# Designing a minibinder against redox-active disulfide protein 2

The target is redox-active disulfide protein 2 from Bifidobacterium, or possibly one domain of it.

Target sequence: MGLFGTSTKKRDTGGNENARVQVMGTGCRKCHALYEAATEALGADQVDYVTDMARIAEAGVMTTPALVMDGTVVSAGKVLTADEIRTLIGERS

Starting sequence of the 90-residue minibinder: SSEEEEVEELLEELLEKLNSADIEIEDLGDGLVEVTFSFVFEGYPFVQPLEAEKDKVNEGTLRDDIKAWARENLHYLVRYIVRKERAAAQ

Modelled complex:
């Protein structure tokens, strides 16, 4: 077990989430903070939390945490507030 | 060479790049730190924040710990790059 093994969190328990918005990351505190802000902005049923590196790689995400909407990375390397997420998602809708 | 051989070769190059990666450590409180490493590889910016127990971080071995994590986790991203580059070359 490496230095980082005990801090990695797995949240992909739903498996087949159809949410159009995903928060992608390693499960660290910044990743959780972005997820919390996204669920506050959009509702928990509208957000998937992805820590599986294979799924992260399929999305082309090299910088985490990332906010992904409809397969497009809309923010990376930032922890956004709920208000910022509402603005960002509203501009793209 | 095969895709798998190309992935292994490029992964080893990525691991060598980690020898010069920027590493930042942020105290999170509650006995935890966030270790963020960053570098540019094949034109892609890699930035990964990883959480660790503060008492277990040894700055003399931290880079090796990051490389161990990267070997286990970043081959997926290397494969993405290999496939992207092969498609661009067609």
């Amino acid at each position: 077990m490496g230095l980082f093994g005990t801090s990695t969190k797995k949240r992909d328990t739903g498996g087949n989430e159809n949410a159009r918005v995903q928060v992608m990351g390693t499960g660290c505190r910044k990743c959780h903070a972005l997820y919390e802000a996204a669920t506050e902005a959009l509702g928990a049923d509208q957000v998937d939390y992805v820590t599986d590196m294979a799924r992260i790689a399929e999305a082309g995400v090299m910088t985490t945490p990332a906010l992904v909407m409809d397969g497009t990375v809309v923010s990376a390397g930032k922890v956004l507030t709920a208000d910022e997420i509402r603005t960002l998602i509203g501009e793209r809708s | 060479s095969s895709e798998e051989e190309e992935v292994e070769e490029l992964l080893e190059e990525l691991l060598e790049k980690l020898n010069s990666a920027d590493i930042e450590i942020e105290d999170l409180g509650d006995g935890l730190v966030e270790v963020t490493f960053s570098f540019v590889f094949e034109g892609y910016p890699f930035v990964q924040p990883l959480e660790a127990e503060k008492d277990k971080v040894n700055e003399g071995t931290l880079r090796d710990d990051i490389k161990a994590w990267a070997r286990e986790n970043l081959h997926y991203l290397v494969r993405y790059i290999v496939r992207k580059e092969r498609a661009a070359a067609q």

The site on the target combines loop residues (L3, F4, S7, T8, T26, C28 and G60 to P65) with helical ones (R29, K30, M53, A54 and I56 to E58). The binder meets it mainly through its third strand and second helix. All structures and effects on binding described here are predicted by computation, not measured in a laboratory.

Each variant is made from the best design so far and compared with it. Target residues are always marked as such, and all others belong to the binder.

1. What does E53L+Y76F do, given that E53 grazes target T6 and Y76 rests on target M53 and A54? The pair is predicted to be tolerated, and the starting design stays. L53 makes no lasting contact, while F76 keeps both of tyrosine's partners, which suggests that the hydroxyl adds little here.

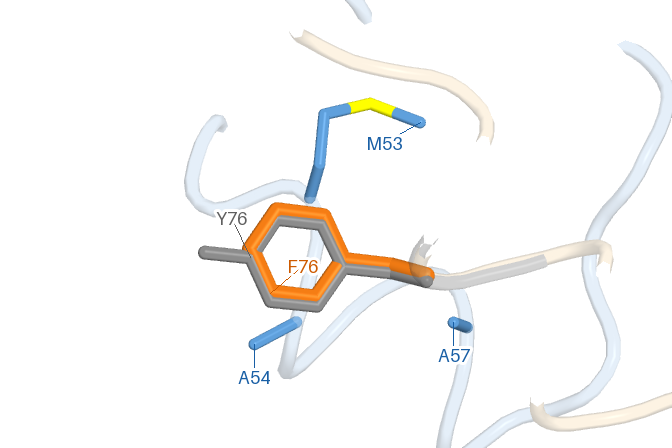
Y76F beside target M53, A54 and A57, with the old side chain in gray, the new one in orange and target residues in blue. Throughout, dashed lines are the polar contacts of just the one model drawn; a bond that most other predictions lack is treated as absent in the text.

2. E34 forms a salt bridge with target K30, and A52 lies against target L3 and F4. How does E34H+A52P fare? It ranks lower. H34 loses touch with the target, and although P52 keeps its partners, V35 leaves target F4 and W69 leaves target T26. Either the lost contact at 34 or a proline distorting the third strand could be responsible.

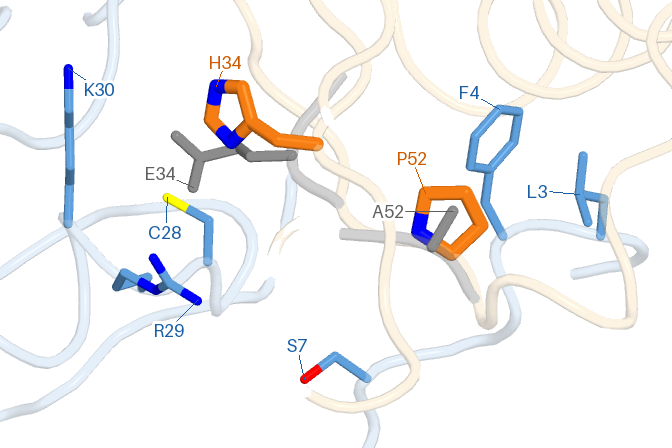
A52P and E34H with target L3, F4, S7, C28, R29 and K30.

3. Q48 hydrogen-bonds to target T64 and the target M62 backbone, while L77 touches target M53, A57 and M62. What follows from Q48H+L77H? It is expected to enhance affinity and becomes the best design so far. H48 keeps both bonds and nestles against target T64. H77 gives up target M53, which W69 now touches, and bonds to the target V61 backbone. Satisfying that polar backbone may help, though the two substitutions are not separated here.

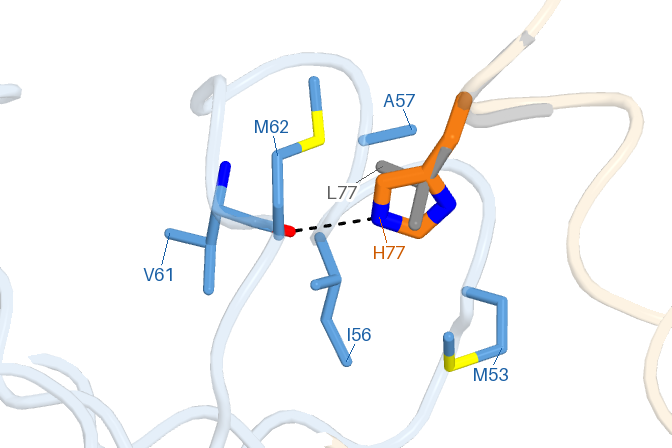
L77H among target M53, I56, A57, V61 and M62.

4. How does L50V+Y76T compare, when L50 sits on target F4 and T26, and Y76 on target M53 and A54? The prediction is that it is damaging. V50 keeps the same neighbors, and T76 touches target A54 and bonds to the target M53 backbone. Both side chains are smaller, so less complete coverage of nonpolar surface is a plausible cause.

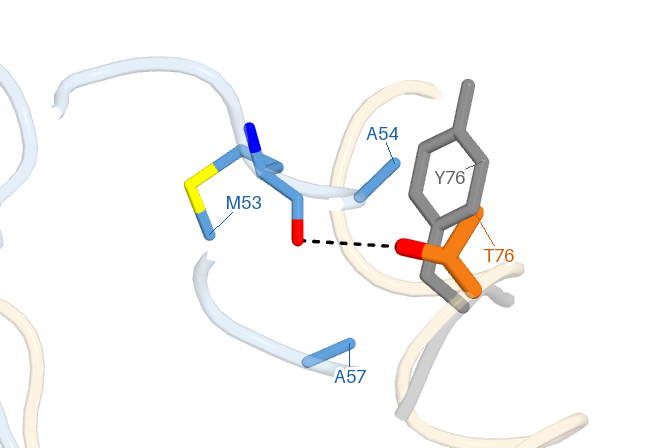
Y76T next to target M53, A54 and A57.

5. G29 only brushes target R29, as L62 does target L3 and F4. Does G29D+L62P change anything? The ranking hardly moves, and the variant is not kept. D29 forms no salt bridge with the arginine, and P62 has no lasting contact. Both positions seem peripheral, although proline in a helix is generally a risk.

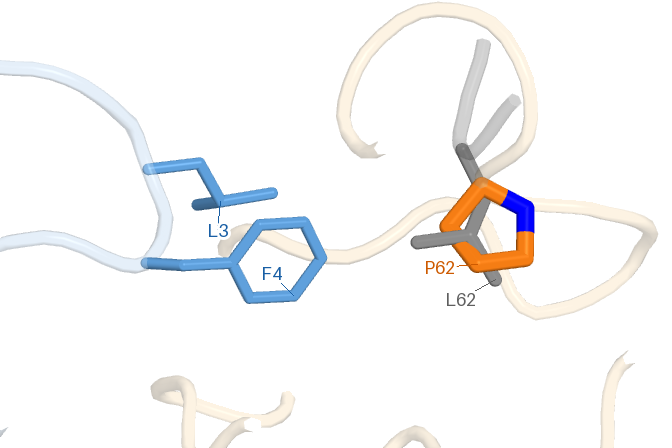
L62P near target L3 and F4.

6. V47 pairs backbone to backbone with target M62 and T64 and touches target T63, while E51 bonds to the target R29 backbone. What comes of V47I+E51S? It is predicted to be tolerated, without displacing the best design so far. I47 preserves valine's contacts, and S51 touches target C28 in place of the bond. The main-chain pairing probably gains nothing from an extra side-chain carbon.

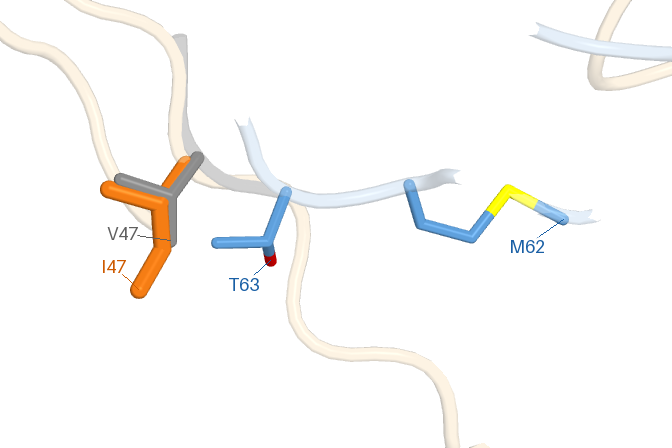
V47I alongside target M62 and T63.

7. What happens with H48Q+H77Q, where H48 bonds to target M62 and T64, and H77 to the target V61 backbone? Predicted affinity is about unchanged, so the histidines stay. The glutamines reproduce those hydrogen bonds, suggesting that a suitably placed polar group matters more than the ring itself.

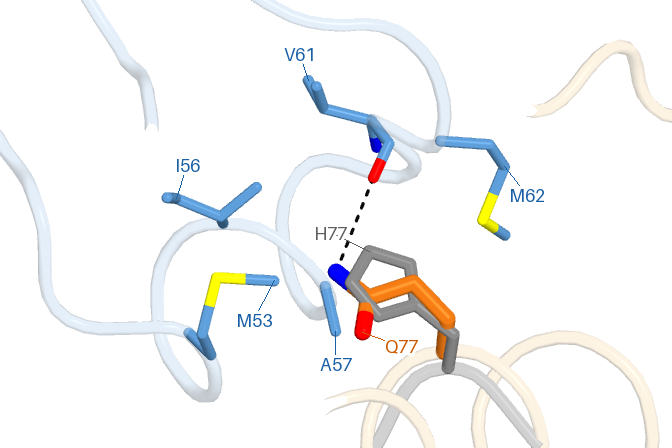
H77Q with target M53, I56, A57, V61 and M62.

8. D30 lies in a loop with no regular target partner, and A52 touches target L3 and F4. Where does D30Q+A52S rank? It comes out about level and is set aside. Q30 remains unengaged and S52 keeps both contacts, though V57 slips off target L3. Serine is probably small enough to occupy alanine's space.

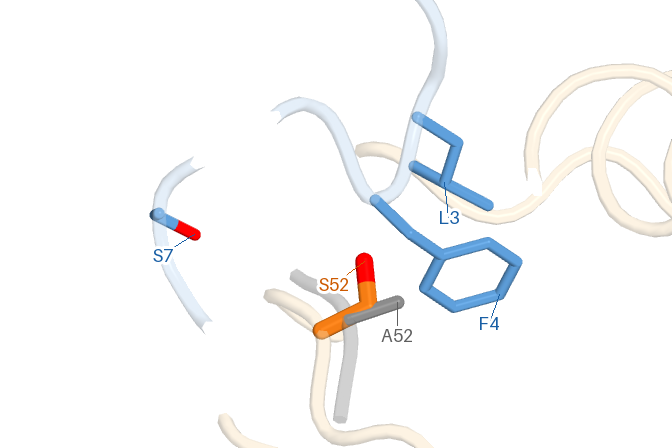
A52S beside target L3, F4 and S7.

9. L28 lies against target R29 and bonds to it through the binder's backbone, while W69 spans target F4, T26 and M53. What is the effect of L28D+W69S? It is expected to reduce affinity. D28 trades the backbone bond for a salt bridge, and S69 contacts only target L3 and F4. E26 also gains a salt bridge, to target K30, but the new charge pairs may not make up for the lost bond and broad aromatic surface.

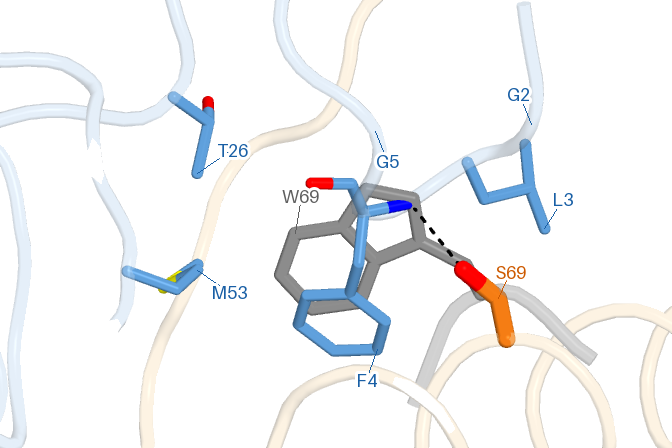
W69S among target G2, L3, F4, G5, T26 and M53.

10. How does the binder respond to E34M+V47A, with E34 salt-bridged to target K30 and V47 paired with the backbone of target M62 and T64? This variant ranks higher, and both substitutions are carried forward. M34 lies against target C28 and K30. A47 keeps the pairing and adds a backbone bond to target T63, while Y80 reaches target E58. Nonpolar packing at 34, a closer fit of the strand, or both may explain the gain.

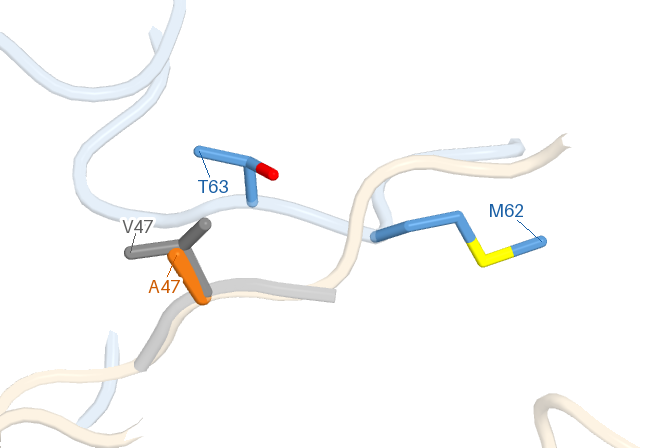
V47A against target M62 and T63.

11. The backbone of P45 bonds to target T63, and L50 rests on target F4 and T26. What does P45M+L50Y bring? It is predicted to be severely damaging. M45 keeps the bond, but Y50 holds neither partner, and V35 and A52 lose target F4 and L3, respectively. Tyrosine may be too bulky or polar for this cluster, though a cost from replacing proline cannot be excluded.

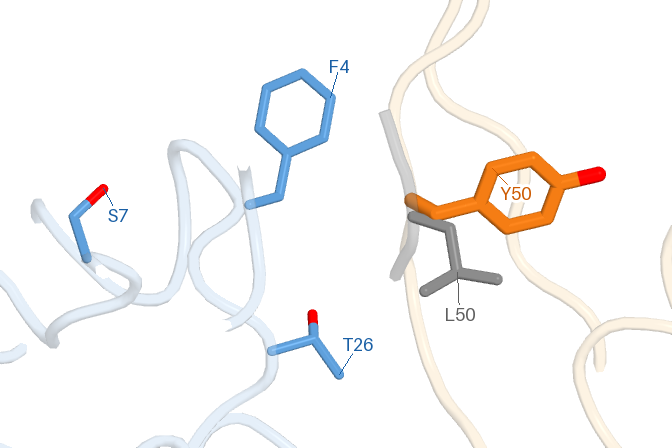
L50Y with target F4, S7 and T26.

12. E53 now skims target L3, while W69 touches target F4, T8, T26 and M53 and bonds to target S7. How does E53I+W69Y turn out? It ranks far lower, and the binder cannot be placed reliably, so there are no new contacts to interpret. Because another nonpolar residue at 53 is tolerated in variant 1, losing tryptophan is the likelier cause.

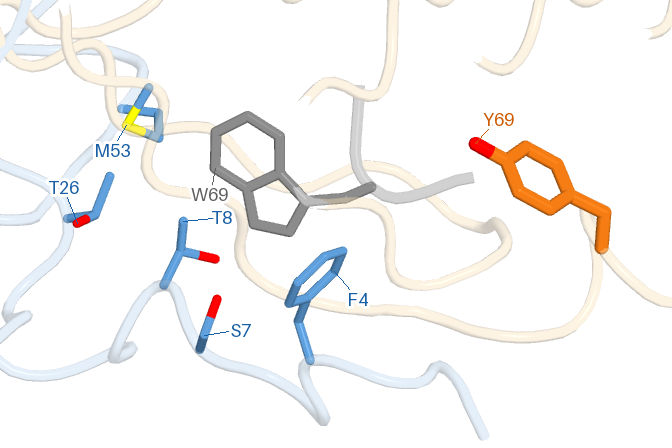
W69Y, laid onto the earlier design's pose, with target F4, S7, T8, T26 and M53.

13. H48 bonds to target M62 and T64 and touches target T26, while E51 touches target C28 and bonds to the target R29 backbone. What about H48V+E51W? The pair is expected to reduce affinity sharply. V48 scarcely reaches the target, and W51 instead pairs with the target G5 backbone. A47 also loses its bond to target T63. Valine's inability to form side-chain hydrogen bonds is a likely factor, although the bulky tryptophan may contribute.

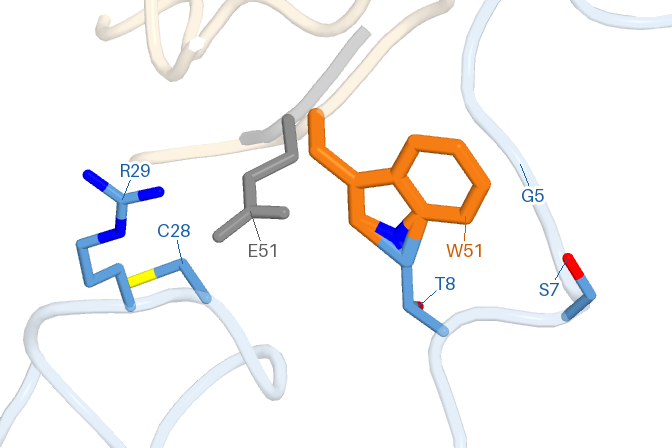
E51W near target G5, S7, T8, C28 and R29.

14. Where does F46M+L74V land, given that F46 presses on target M62 and L74 just grazes target M53? It lands lower in the ranking. M46 still meets target M62 and V74 has no stable contact, while packing is lost between A47 and target T63 and between W69 and target M53. A rigid ring at 46 may brace the interface, or leucine at 74 may support the helix.

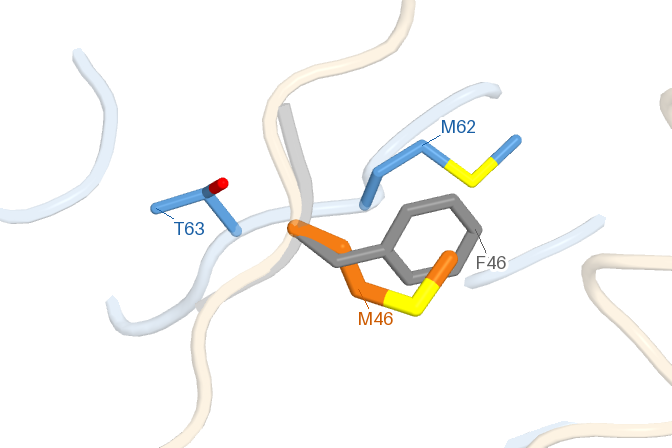
F46M beside target M62 and T63.

15. E9, in the first helix, has no consistent target contact, and loop residue K56 only brushes target L3. Do the charge reversals E9R+K56E matter? They are predicted to be tolerated but are not adopted. R9 stays unengaged and E56 stays marginal, so neither charge appears to have a target partner to attract or repel.

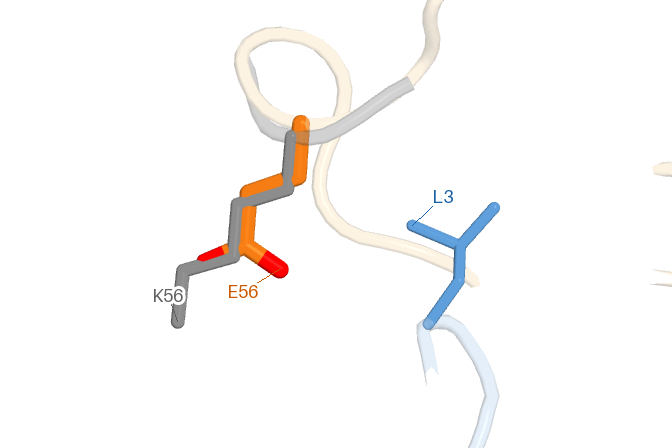
K56E near target L3.

16. What results from H48Q+E85R, when H48 bonds to target M62 and T64 and E85 has no steady partner on the target? The variant ranks about the same, leaving the best design so far in place. Q48 loses histidine's packing against target T26 and T64 but keeps both bonds, and R85 remains free. The bonds again look like the main job of position 48.

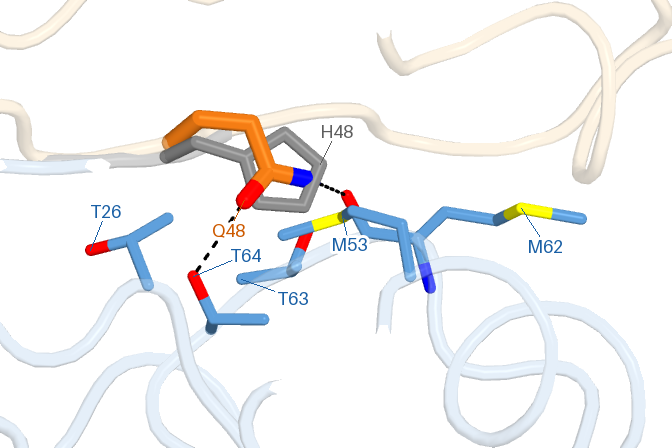
H48Q among target T26, M53, M62, T63 and T64.

17. F46 contacts target M62, and A52 contacts target L3 and F4. How does F46W+A52S perform? It is predicted to be highly damaging, and no dependable arrangement of the complex emerges. Since A52S is tolerated in variant 8, albeit in an earlier design, suspicion falls on tryptophan being too large at 46.

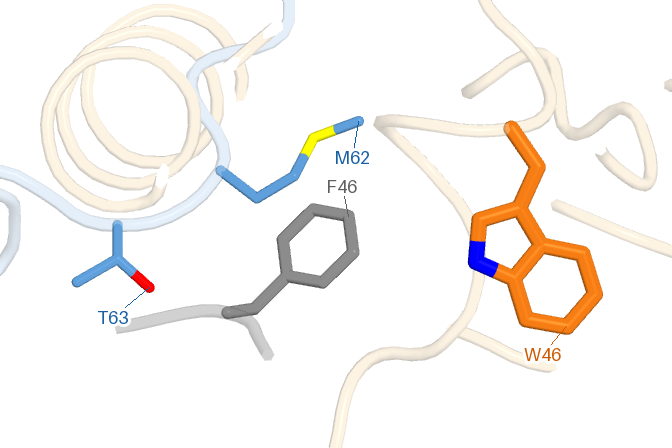
F46W, superimposed on the earlier design's pose, with target M62 and T63.

18. H48 bonds to target M62 and T64, while H77 touches target A57 and M62 and bonds to the target V61 backbone. What is the result of H48Q+H77F? A large drop in affinity is expected. Q48 keeps its bonds. F77 touches target M53, I56, A57, V61 and M62 but forms no hydrogen bond, and I81 loses target M62. With H48Q tolerated elsewhere, phenylalanine is the probable cause, perhaps by crowding the site and covering an unsatisfied backbone group.

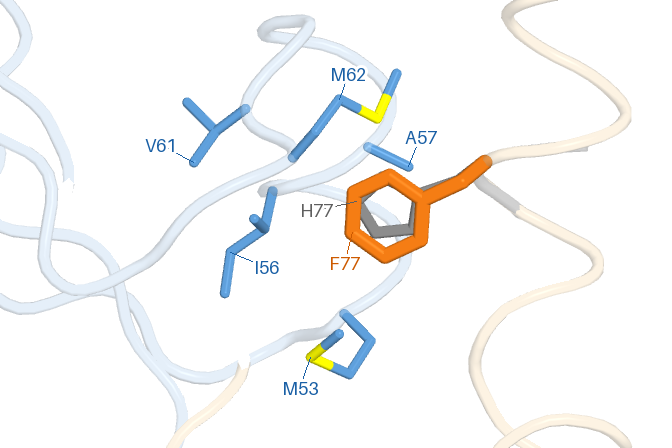
H77F surrounded by target M53, I56, A57, V61 and M62.

19. A47 bonds through its backbone to target M62, T63 and T64, and H77 bonds to target V61. How does A47V+H77F compare? It ranks far lower. V47 loses the bond to target T63, F77 again swaps its bond for wider packing, and W69, Y80 and I81 each lose a contact. The shared H77F probably explains much of this result and the previous one, though valine may add to the cost.

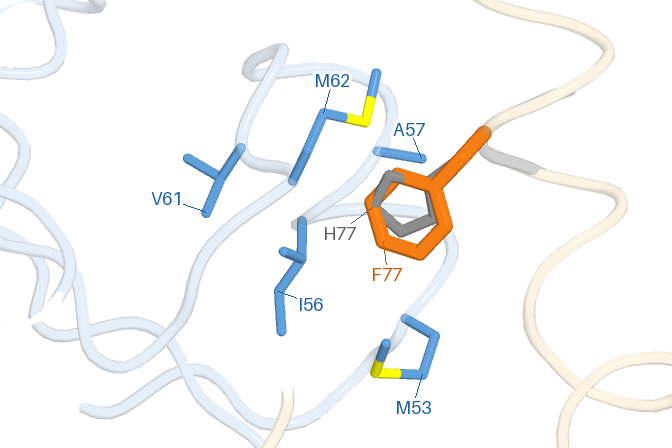
H77F in this variant, with target M53, I56, A57, V61 and M62.

The best design overall is variant 10, which carries E34M+V47A+Q48H+L77H. It ranks far higher than the starting design, and its interface is predicted with confidence.

Final sequence: SSEEEEVEELLEELLEKLNSADIEIEDLGDGLVMVTFSFVFEGYPFAHPLEAEKDKVNEGTLRDDIKAWARENLHYHVRYIVRKERAAAQ

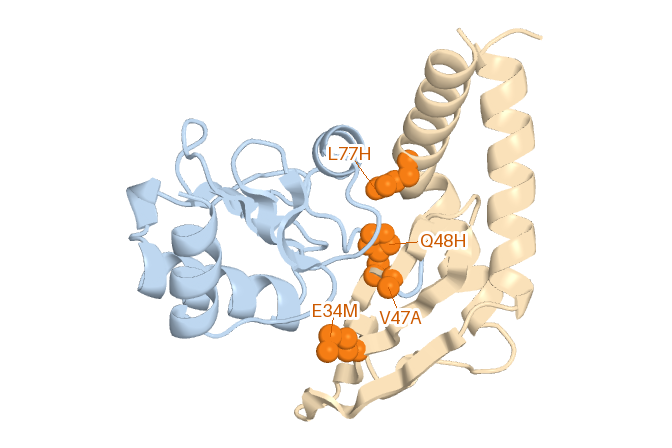
The final complex, with the target in pale blue, the binder in pale orange and side chains that differ from the start as orange spheres.

The predictions favor a binder whose third strand pairs with the backbone of target M62 to T64. Alanine suits position 47, though its benefit is seen only together with methionine at 34, which covers target C28 and K30. Positions 48 and 77 call for hydrogen-bonding side chains, histidine or glutamine, to engage target M62 and T64 and the target V61 backbone, respectively.

Around those bonds, the predictions favor nonpolar side chains of well-matched size: phenylalanine at 46 on target M62, leucine at 50 and tryptophan at 69 around target F4 and T26, a small residue at 52, and an aromatic ring at 76 over target M53 and A54. Substitutions at peripheral positions such as 9, 30, 56 and 85 make little predicted difference.

Because the substitutions come in pairs, individual blame remains an inference. The clearest thing to avoid is phenylalanine at 77, followed by larger rings at 46 or 50, valine at 48 and smaller replacements for W69. Neither an added salt bridge nor a wider spread of contacts is enough to raise predicted affinity when the central hydrogen bonds or close packing are lost.